Mutational analysis of a minibinder against a bacterial DUF4440 protein

The target was a bacterial DUF4440 domain-containing protein.

Target sequence: MHNQEIKQLIEAADDAINKEDFEGLMEFYSADAVLVVRPGVIAKGKAQIRTAFAAIAEFVNHNLTVKQGNMCILEAGDTAMVLSRTLLDVGQKTDADHHSIERKATYVFKRDSDNRWRCIIDNSYGAELLDAAEQEI

Starting minibinder sequence: SESEIEEIEKQFIGRIRELRRFKEDIMKKARKSSDDDDSSDEAKKYEEVLEFLDEKFDSRLKPMLEALDEVESQ

A model of the two together, with the target as the first chain:
Amino acid sequence: MHNQEIKQLIEAADDAINKEDFEGLMEFYSADAVLVVRPGVIAKGKAQIRTAFAAIAEFVNHNLTVKQGNMCILEAGDTAMVLSRTLLDVGQKTDADHHSIERKATYVFKRDSDNRWRCIIDNSYGAELLDAAEQEI
Amino acid sequence: SESEIEEIEKQFIGRIRELRRFKEDIMKKARKSSDDDDSSDEAKKYEEVLEFLDEKFDSRLKPMLEALDEVESQ
């Protein structure tokens, strides 16, 4: 049963994001992981992913927090797919510009060569990528 | 190389910092306009500028990722 392990990994990644420990955060990802930064904007590998997080943090003036709501974890062999309600708070809570975003994220994990689970696909937009791909859908 | 990656990252973060500061200035003006005026026309104009700035963030990120990808492929 790896559901608790995968959930704990995601919670640790959220904690690293919220502390802006982006160097430490890279242990969550496999070496060849991809991150959907926005629809149509993909970061590939740890260097690009770390830089994307740093850019996002800078753009929101270091006022982003992330946590997860309900999760559904589907495990098959050395692979797991996670559907999760990702909850994003942008801006300080006392600020007039504070707002909250919910996304139905998809994560894919694989068991790495050192026998640890690592994220290989981080897609916080989930199926919304279909909408960005074409207006004729 | 790693030093090339760090230089690309440093230049990019600097440009994002400039964009963020401009966005903050626009947001401050939008808040001040809303407080002084019941009209939504000026507030709507500021929201259009803020949306444009978010698009500028995306358009700067894509070339940076491509530059990093080029360096990593060498």
């Amino acid at each position: 049963m790896h559901n608790q392990e995968i959930k704990q990994l995601i919670e640790a990644a959220d904690d690293a994001i919220n502390k802006e420990d982006f160097e430490g955060l890279m242990e969550f990802y496999s070496a060849d992981a991809v991150l959907v930064v926005r629809p149509g904007v993909i970061a590939k590998g740890k260097a690009q992913i770390r830089t994307a997080f740093a850019a996002i943090a800078e753009f929101v003036n270091h006022n982003l927090t992330v946590k997860q709501g309900n999760m559904c974890i589907l495990e098959a062999g050395d692979t797991a797919m996670v559907l999760s309600r990702t909850l994003l708070d942008v801006g300080q809570k006392t600020d007039a510009d504070h707002h909250s975003i919910e996304r139905k994220a998809t994560y894919v994990f694989k068991r790495d060569s050192d026998n640890r689970w690592r994220c290989i696909i981080d897609n916080s937009y989930g199926a919304e990528l279909l909408d960005a791909a074409e207006q004729e859908i | 190389s790693e030093s090339e990656i760090e230089e690309i990252e440093k230049q990019f973060i600097g440009r994002i910092r400039e964009l963020r500061r401009f966005k903050e200035d626009i947001m401050k003006k939008a808040r001040k306009s809303s407080d002084d005026d019941d009209s939504s026309d000026e507030a709507k104009k500021y929201e259009e500028v803020l949306e444009f700035l978010d698009e500028k963030f995306d358009s700067r990120l894509k070339p940076m990722l491509e530059a990093l990808d080029e360096v990593e492929s060498q």

All structures and effects on binding described here were computed rather than measured.

Trial 1 introduced L19M into the binder's first helix, where L19 rested against target F59. The variant was predicted to bind more weakly, so the starting design remained the current lead. No reliable model of the complex emerged. A branched side chain may suit this spot better than the longer, more flexible methionine.

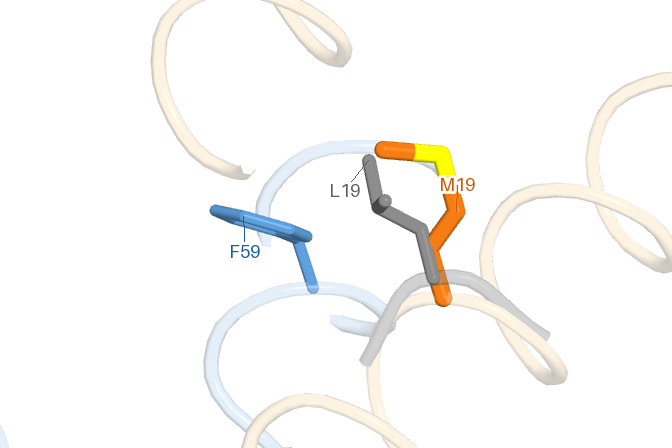
L19M beside target F59, with the old side chain in gray, the new one in orange and the target in blue. Throughout, dashed lines are the polar contacts of just the one model drawn; only those that persist from model to model count as bonds in the text.

Trial 2 tested E6R, near the beginning of the first helix, where E6 had no consistent contact with the target. The calculation favored the mutation, and the variant became the current lead. R6 formed a salt bridge with target E23, although it also lay near the positive target R50. Pairing with the acidic residue apparently outweighed that repulsion.

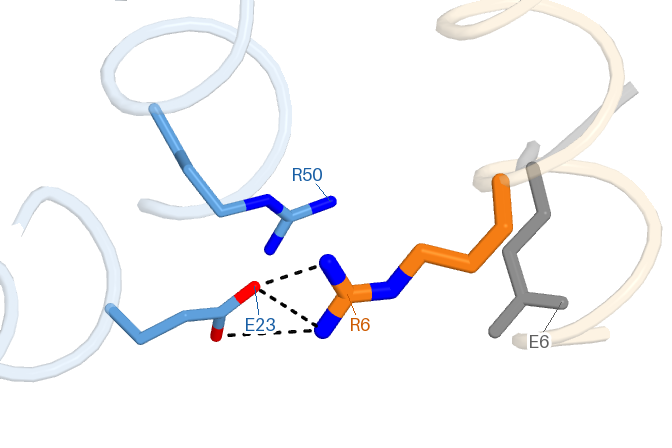
E6R with target E23 and R50.

In trial 3, R6N replaced the arginine that paired with target E23. This was predicted to be damaging, and R6 was kept. The variant could not be placed on the target with confidence, but asparagine is short and neutral, so loss of the salt bridge is a likely cause.

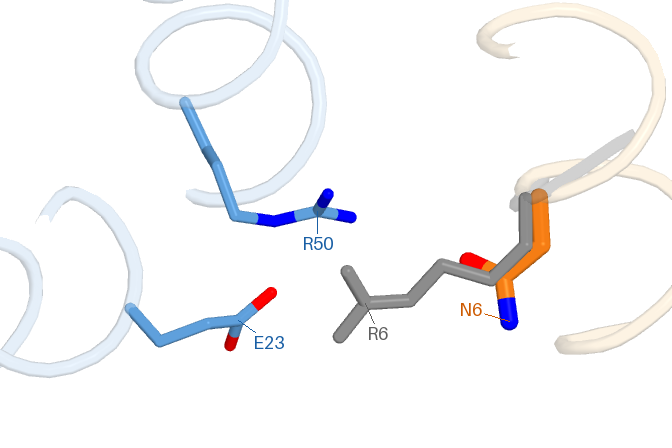
R6N with target E23 and R50.

Trial 4 changed both helices with I5R/L61Y. Binder I5 had touched target A47, while L61, in the second helix, lay against target V37 and V41. The pair was strongly disfavored by the calculation and was dropped. Its binding geometry was uncertain. Either a charge or a bulky polar ring could have disturbed these small nonpolar contacts, and the two effects cannot be separated.

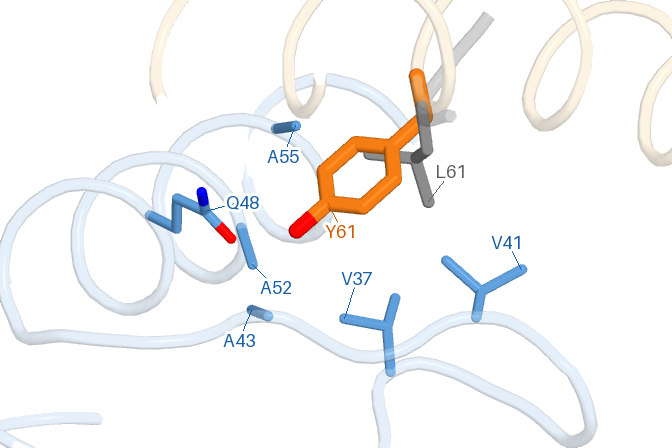
L61Y among target V37, V41, A43, Q48, A52 and A55.

Trial 5 made E9D, shortening a first-helix glutamate that formed a salt bridge with target R50 and touched target T51. The variant was predicted to bind much more weakly, and E9 stayed. No dependable complex was obtained. Aspartate keeps the charge but is one methylene shorter, which suggests that reach matters at this position.

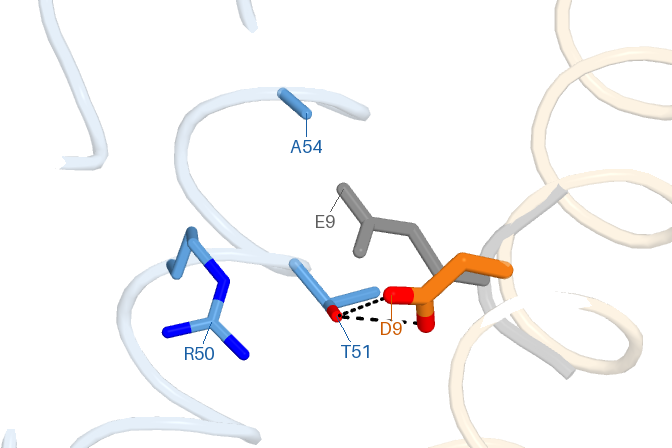
E9D with target R50, T51 and A54.

Trial 6 reversed a charge in the binder's first helix with K23E, where the lysine had leaned on target F59. The mutation was predicted to be highly damaging and was discarded. The bound arrangement was unresolved. Lysine can lay its long hydrocarbon stem along an aromatic ring, and a shorter, negative side chain is probably a poor substitute.

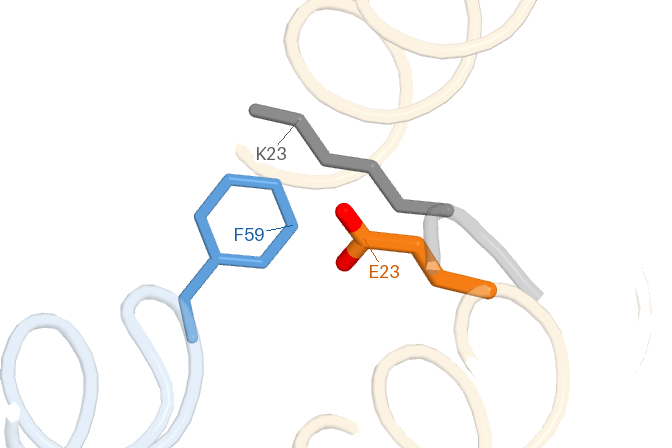
Binder K23E beside target F59.

Trial 7 introduced P63I in the second helix, where the proline made no lasting contact with the target. The variant was predicted to bind much more tightly and became the current lead. I63 made no lasting contact either, so contacts do not explain the gain. Proline lacks the backbone amide hydrogen that a regular helix needs, and replacing it may have steadied the segment carrying binder L61, M64 and L65.

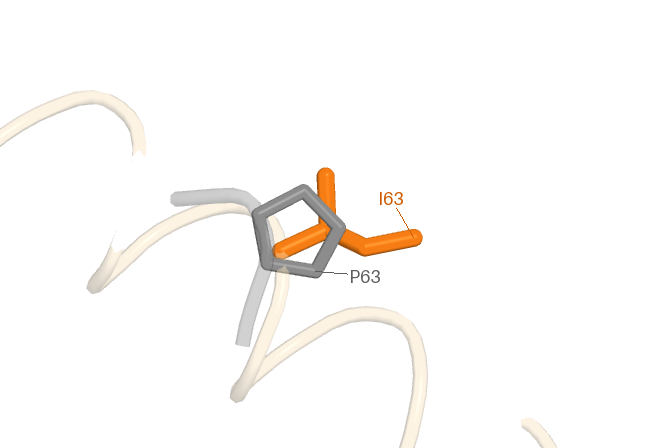
P63I, with no target residue near enough to be drawn.

Trial 8 combined R6L/D69Y. Binder R6 had paired with target E23, and D69, late in the second helix, had hydrogen-bonded to target Q48. The calculation strongly disfavored the combination, and neither mutation was retained. L6 found no steady partner, and Y69 only grazed Q48. Binder I5, E9 and E72 also lost their contacts with target A47, T51 and Q48, respectively. Removing two polar links may have loosened this end of the interface, though neither mutation can be blamed alone.

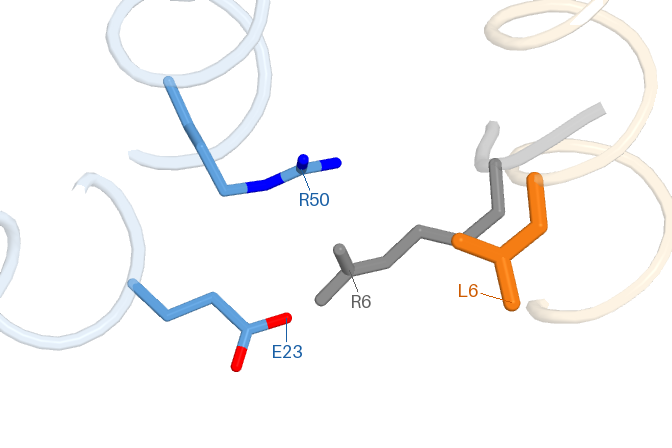
R6L with target E23 and R50.

In trial 9, F57W enlarged a second-helix ring that nestled against target A55, I56 and F59. Much weaker binding was predicted, so F57 remained. Tryptophan kept those partners and also reached target R38, but binder K23 lost its contact with target F59. The larger ring may have crowded a site that phenylalanine already filled well.

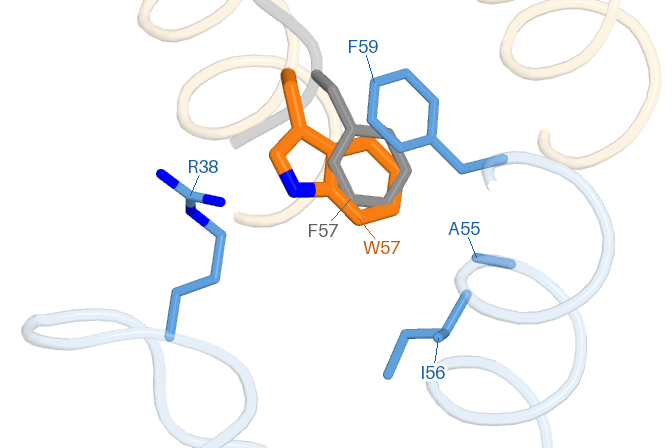
F57W with target R38, A55, I56 and F59.

Trial 10 tested L65S in the second helix, where leucine covered target A43 and Q48. The mutation was disfavored by the calculation and set aside. Serine formed hydrogen bonds with Q48, including one involving backbone, and the first helix gained contacts with target T51 and A55. However, binder I5, L68 and E72 lost contacts with target A47, T51 and Q48, respectively. The new hydrogen bonds apparently could not make up for the packing of a larger side chain.

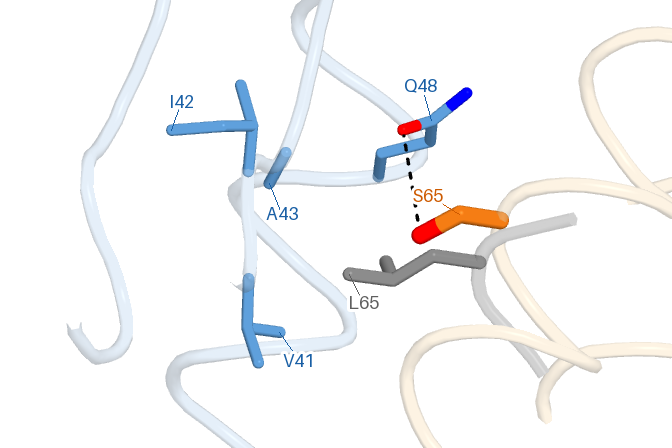
L65S with target V41, I42, A43 and Q48.

Trial 11 made D58F/L68I in the second helix. Binder D58 had lain against target R38 in a salt bridge, and L68 had touched target Q48 and T51. The pair was predicted to be advantageous, and both mutations entered the current lead. F58 packed against target V37 and R38, while I68 kept the partners of leucine. Binder E55 took up a salt bridge with R38, and binder E72 lost its hydrogen bond to Q48. Adding nonpolar contact while preserving a charge pair is a plausible explanation, but neither mutation was tested alone.

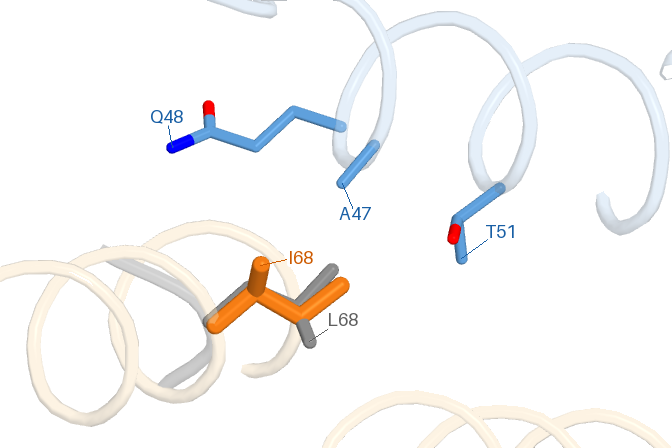
L68I with target A47, Q48 and T51.

Trial 12 applied L65K to the leucine lying on target A43 and Q48. Predicted binding was about the same, and the current lead kept L65. Lysine touched target I42 and Q48, with a backbone hydrogen bond to the latter. Binder F12, I16 and L61 gained contacts, whereas I68 parted from target T51. Taken with the serine result, this suggests that position 65 needs a substantial hydrocarbon portion but can accept a charged tip.

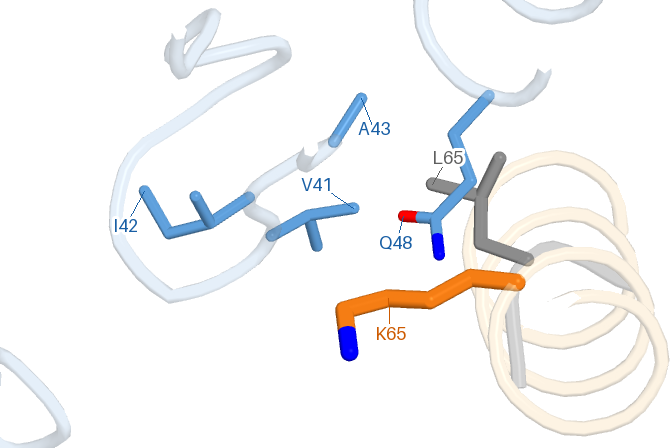
L65K with target V41, I42, A43 and Q48.

In trial 13, F57G removed the ring that met target A55, I56 and F59. This was predicted to be severely damaging and was not carried forward. The calculation found no convincing placement for the variant. Glycine would leave the hydrophobic patch uncovered and could also destabilize the helix.

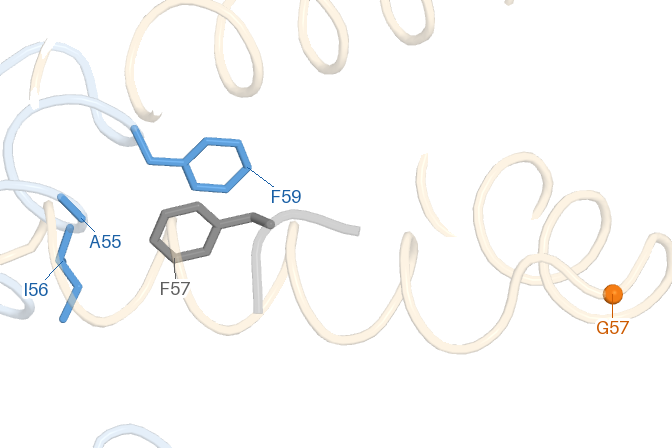
F57G laid onto the earlier design's pose, with target A55, I56 and F59.

Trial 14 introduced L61E, at a binder leucine that in the current lead touched target V41. The variant was predicted to bind more weakly, and leucine stayed. Glutamate contacted target A52 instead. Binder F12 lost target A55, although binder E72 regained its hydrogen bond to target Q48. The likely cost was that of placing a carboxylate in nonpolar surroundings without a countercharge.

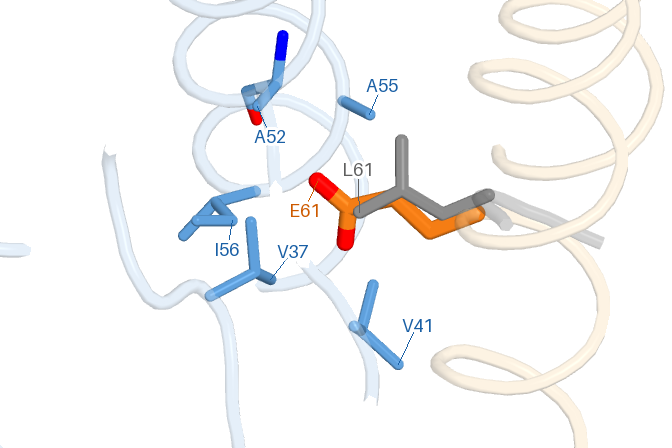
Binder L61E among target V37, V41, A52, A55 and I56.

Trial 15 tested L19I, exchanging the leucine beside target F59 for its isomer. The mutation was predicted to be tolerated but brought no clear gain, so L19 was retained. Isoleucine only brushed F59, while binder I16 gained contact with target A55 and binder I13 lost target A54 and A55. The contacts do not show why isoleucine was accepted when methionine, in an earlier lead, was not, although its compact, branched shape may have helped.

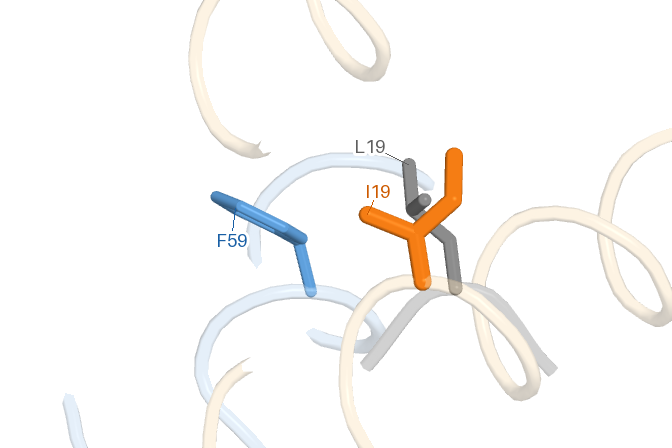
L19I beside target F59.

Trial 16 made R17K in the first helix, where arginine lay against target E58 and formed a salt bridge with it. The calculation showed little preference, leaving the current lead unchanged. Lysine still touched E58 but made no salt bridge, which suggests that this particular charge pair contributed little.

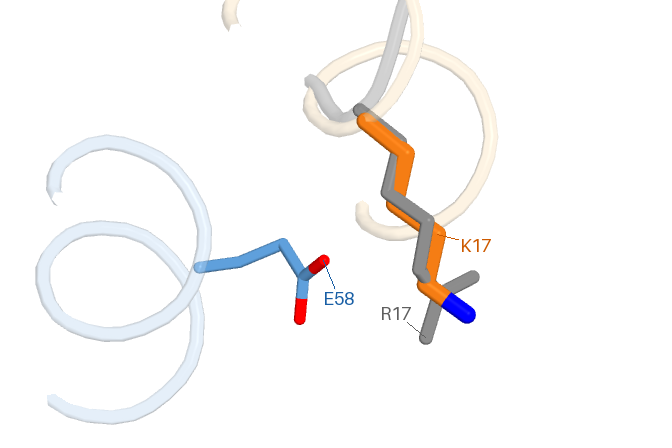
R17K beside target E58.

In trial 17, L61P replaced the binder leucine that contacted target V41. Binding was predicted to be far weaker, and the mutation was rejected. No trustworthy bound structure resulted. Proline probably both removed nonpolar packing and distorted the second helix, consistent with the benefit of removing the nearby P63.

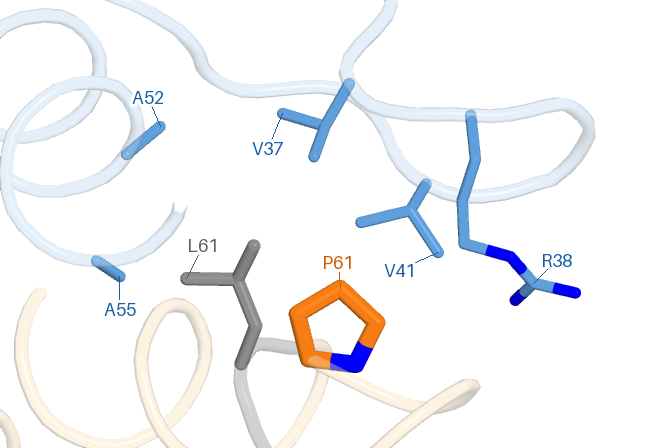
Binder L61P among target V37, R38, V41, A52 and A55.

Trial 18 introduced I16H in the first helix, where isoleucine sat against target E58 and F59. The calculation strongly disfavored it, and I16 was kept. Histidine touched the same partners, but binder I13 lost its contacts with target A54 and A55. A flat, polar ring may have fitted poorly enough to disturb packing one helical turn away.

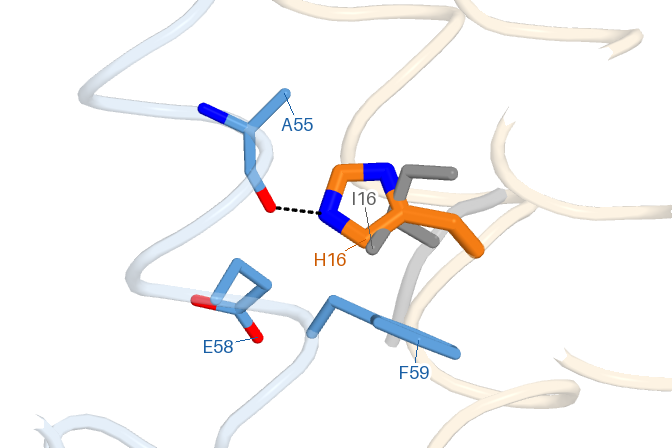
I16H with target A55, E58 and F59.

Trial 19 tested R20G in the first helix. The arginine had formed a salt bridge with target E58, touched target F59 and N61, and hydrogen-bonded to N61. The variant was predicted to bind more tightly and became the current lead. G20 made a backbone hydrogen bond with N61. Binder I16, L61 and E72 gained contacts with target A55, A52 and Q48, respectively, while binder F12, I13 and I16 lost those with target A55, A54 and E58. Removing the long side chain may have let the helices settle differently, although the contacts alone do not establish why this helped.

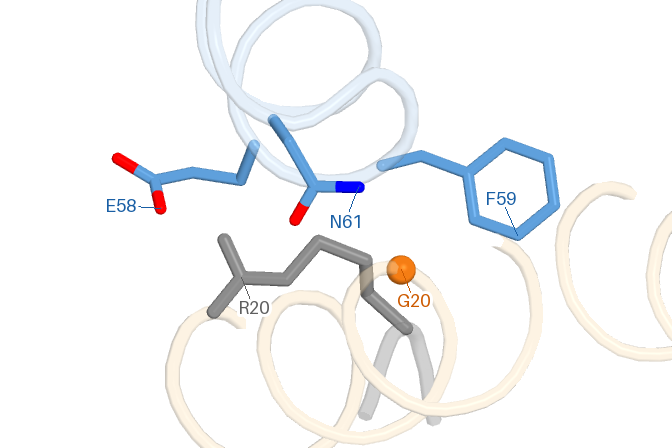
R20G with target E58, F59 and N61.

The best design overall carried E6R/R20G/D58F/P63I/L68I. It was predicted to bind much more tightly than the starting design, and its interface was modelled with confidence.

Final sequence: SESEIREIEKQFIGRIRELGRFKEDIMKKARKSSDDDDSSDEAKKYEEVLEFLDEKFFSRLKIMLEAIDEVESQ

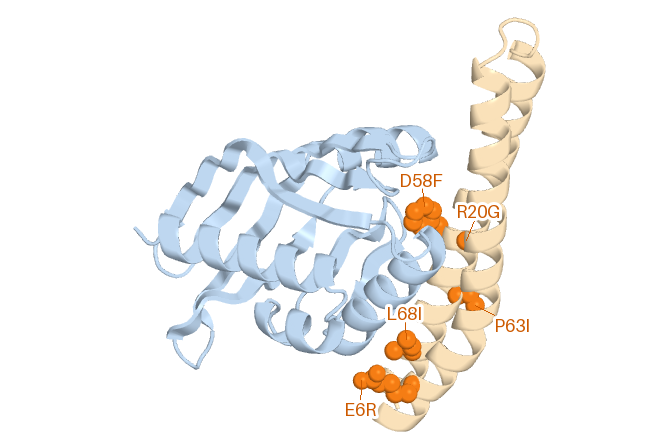
The final complex, with the target in pale blue, the binder in pale orange and the side chains that differ from the start as orange spheres.

For this target, the predictions favor two helices covering the nonpolar surface formed by target V37, V41, A55, I56 and F59. On the binder, that means phenylalanine at 57, branched aliphatic residues at 16, 19 and 61, and lysine rather than glutamate at 23. Binder F58 and I68 are favored as a pair, and position 65 accepts leucine or lysine. Among the charged contacts, the calculations favor binder R6 facing target E23 and binder E9 reaching target R50. Binder position 17 takes arginine or lysine, and glycine is preferred to arginine at 20.

The predictions argue against proline at binder position 61 or 63, tryptophan or glycine at 57, histidine at 16, methionine at 19 and glutamate at 61. They also disfavor short polar replacements at 6, 9 and 65, where side-chain length appears to matter along with chemistry.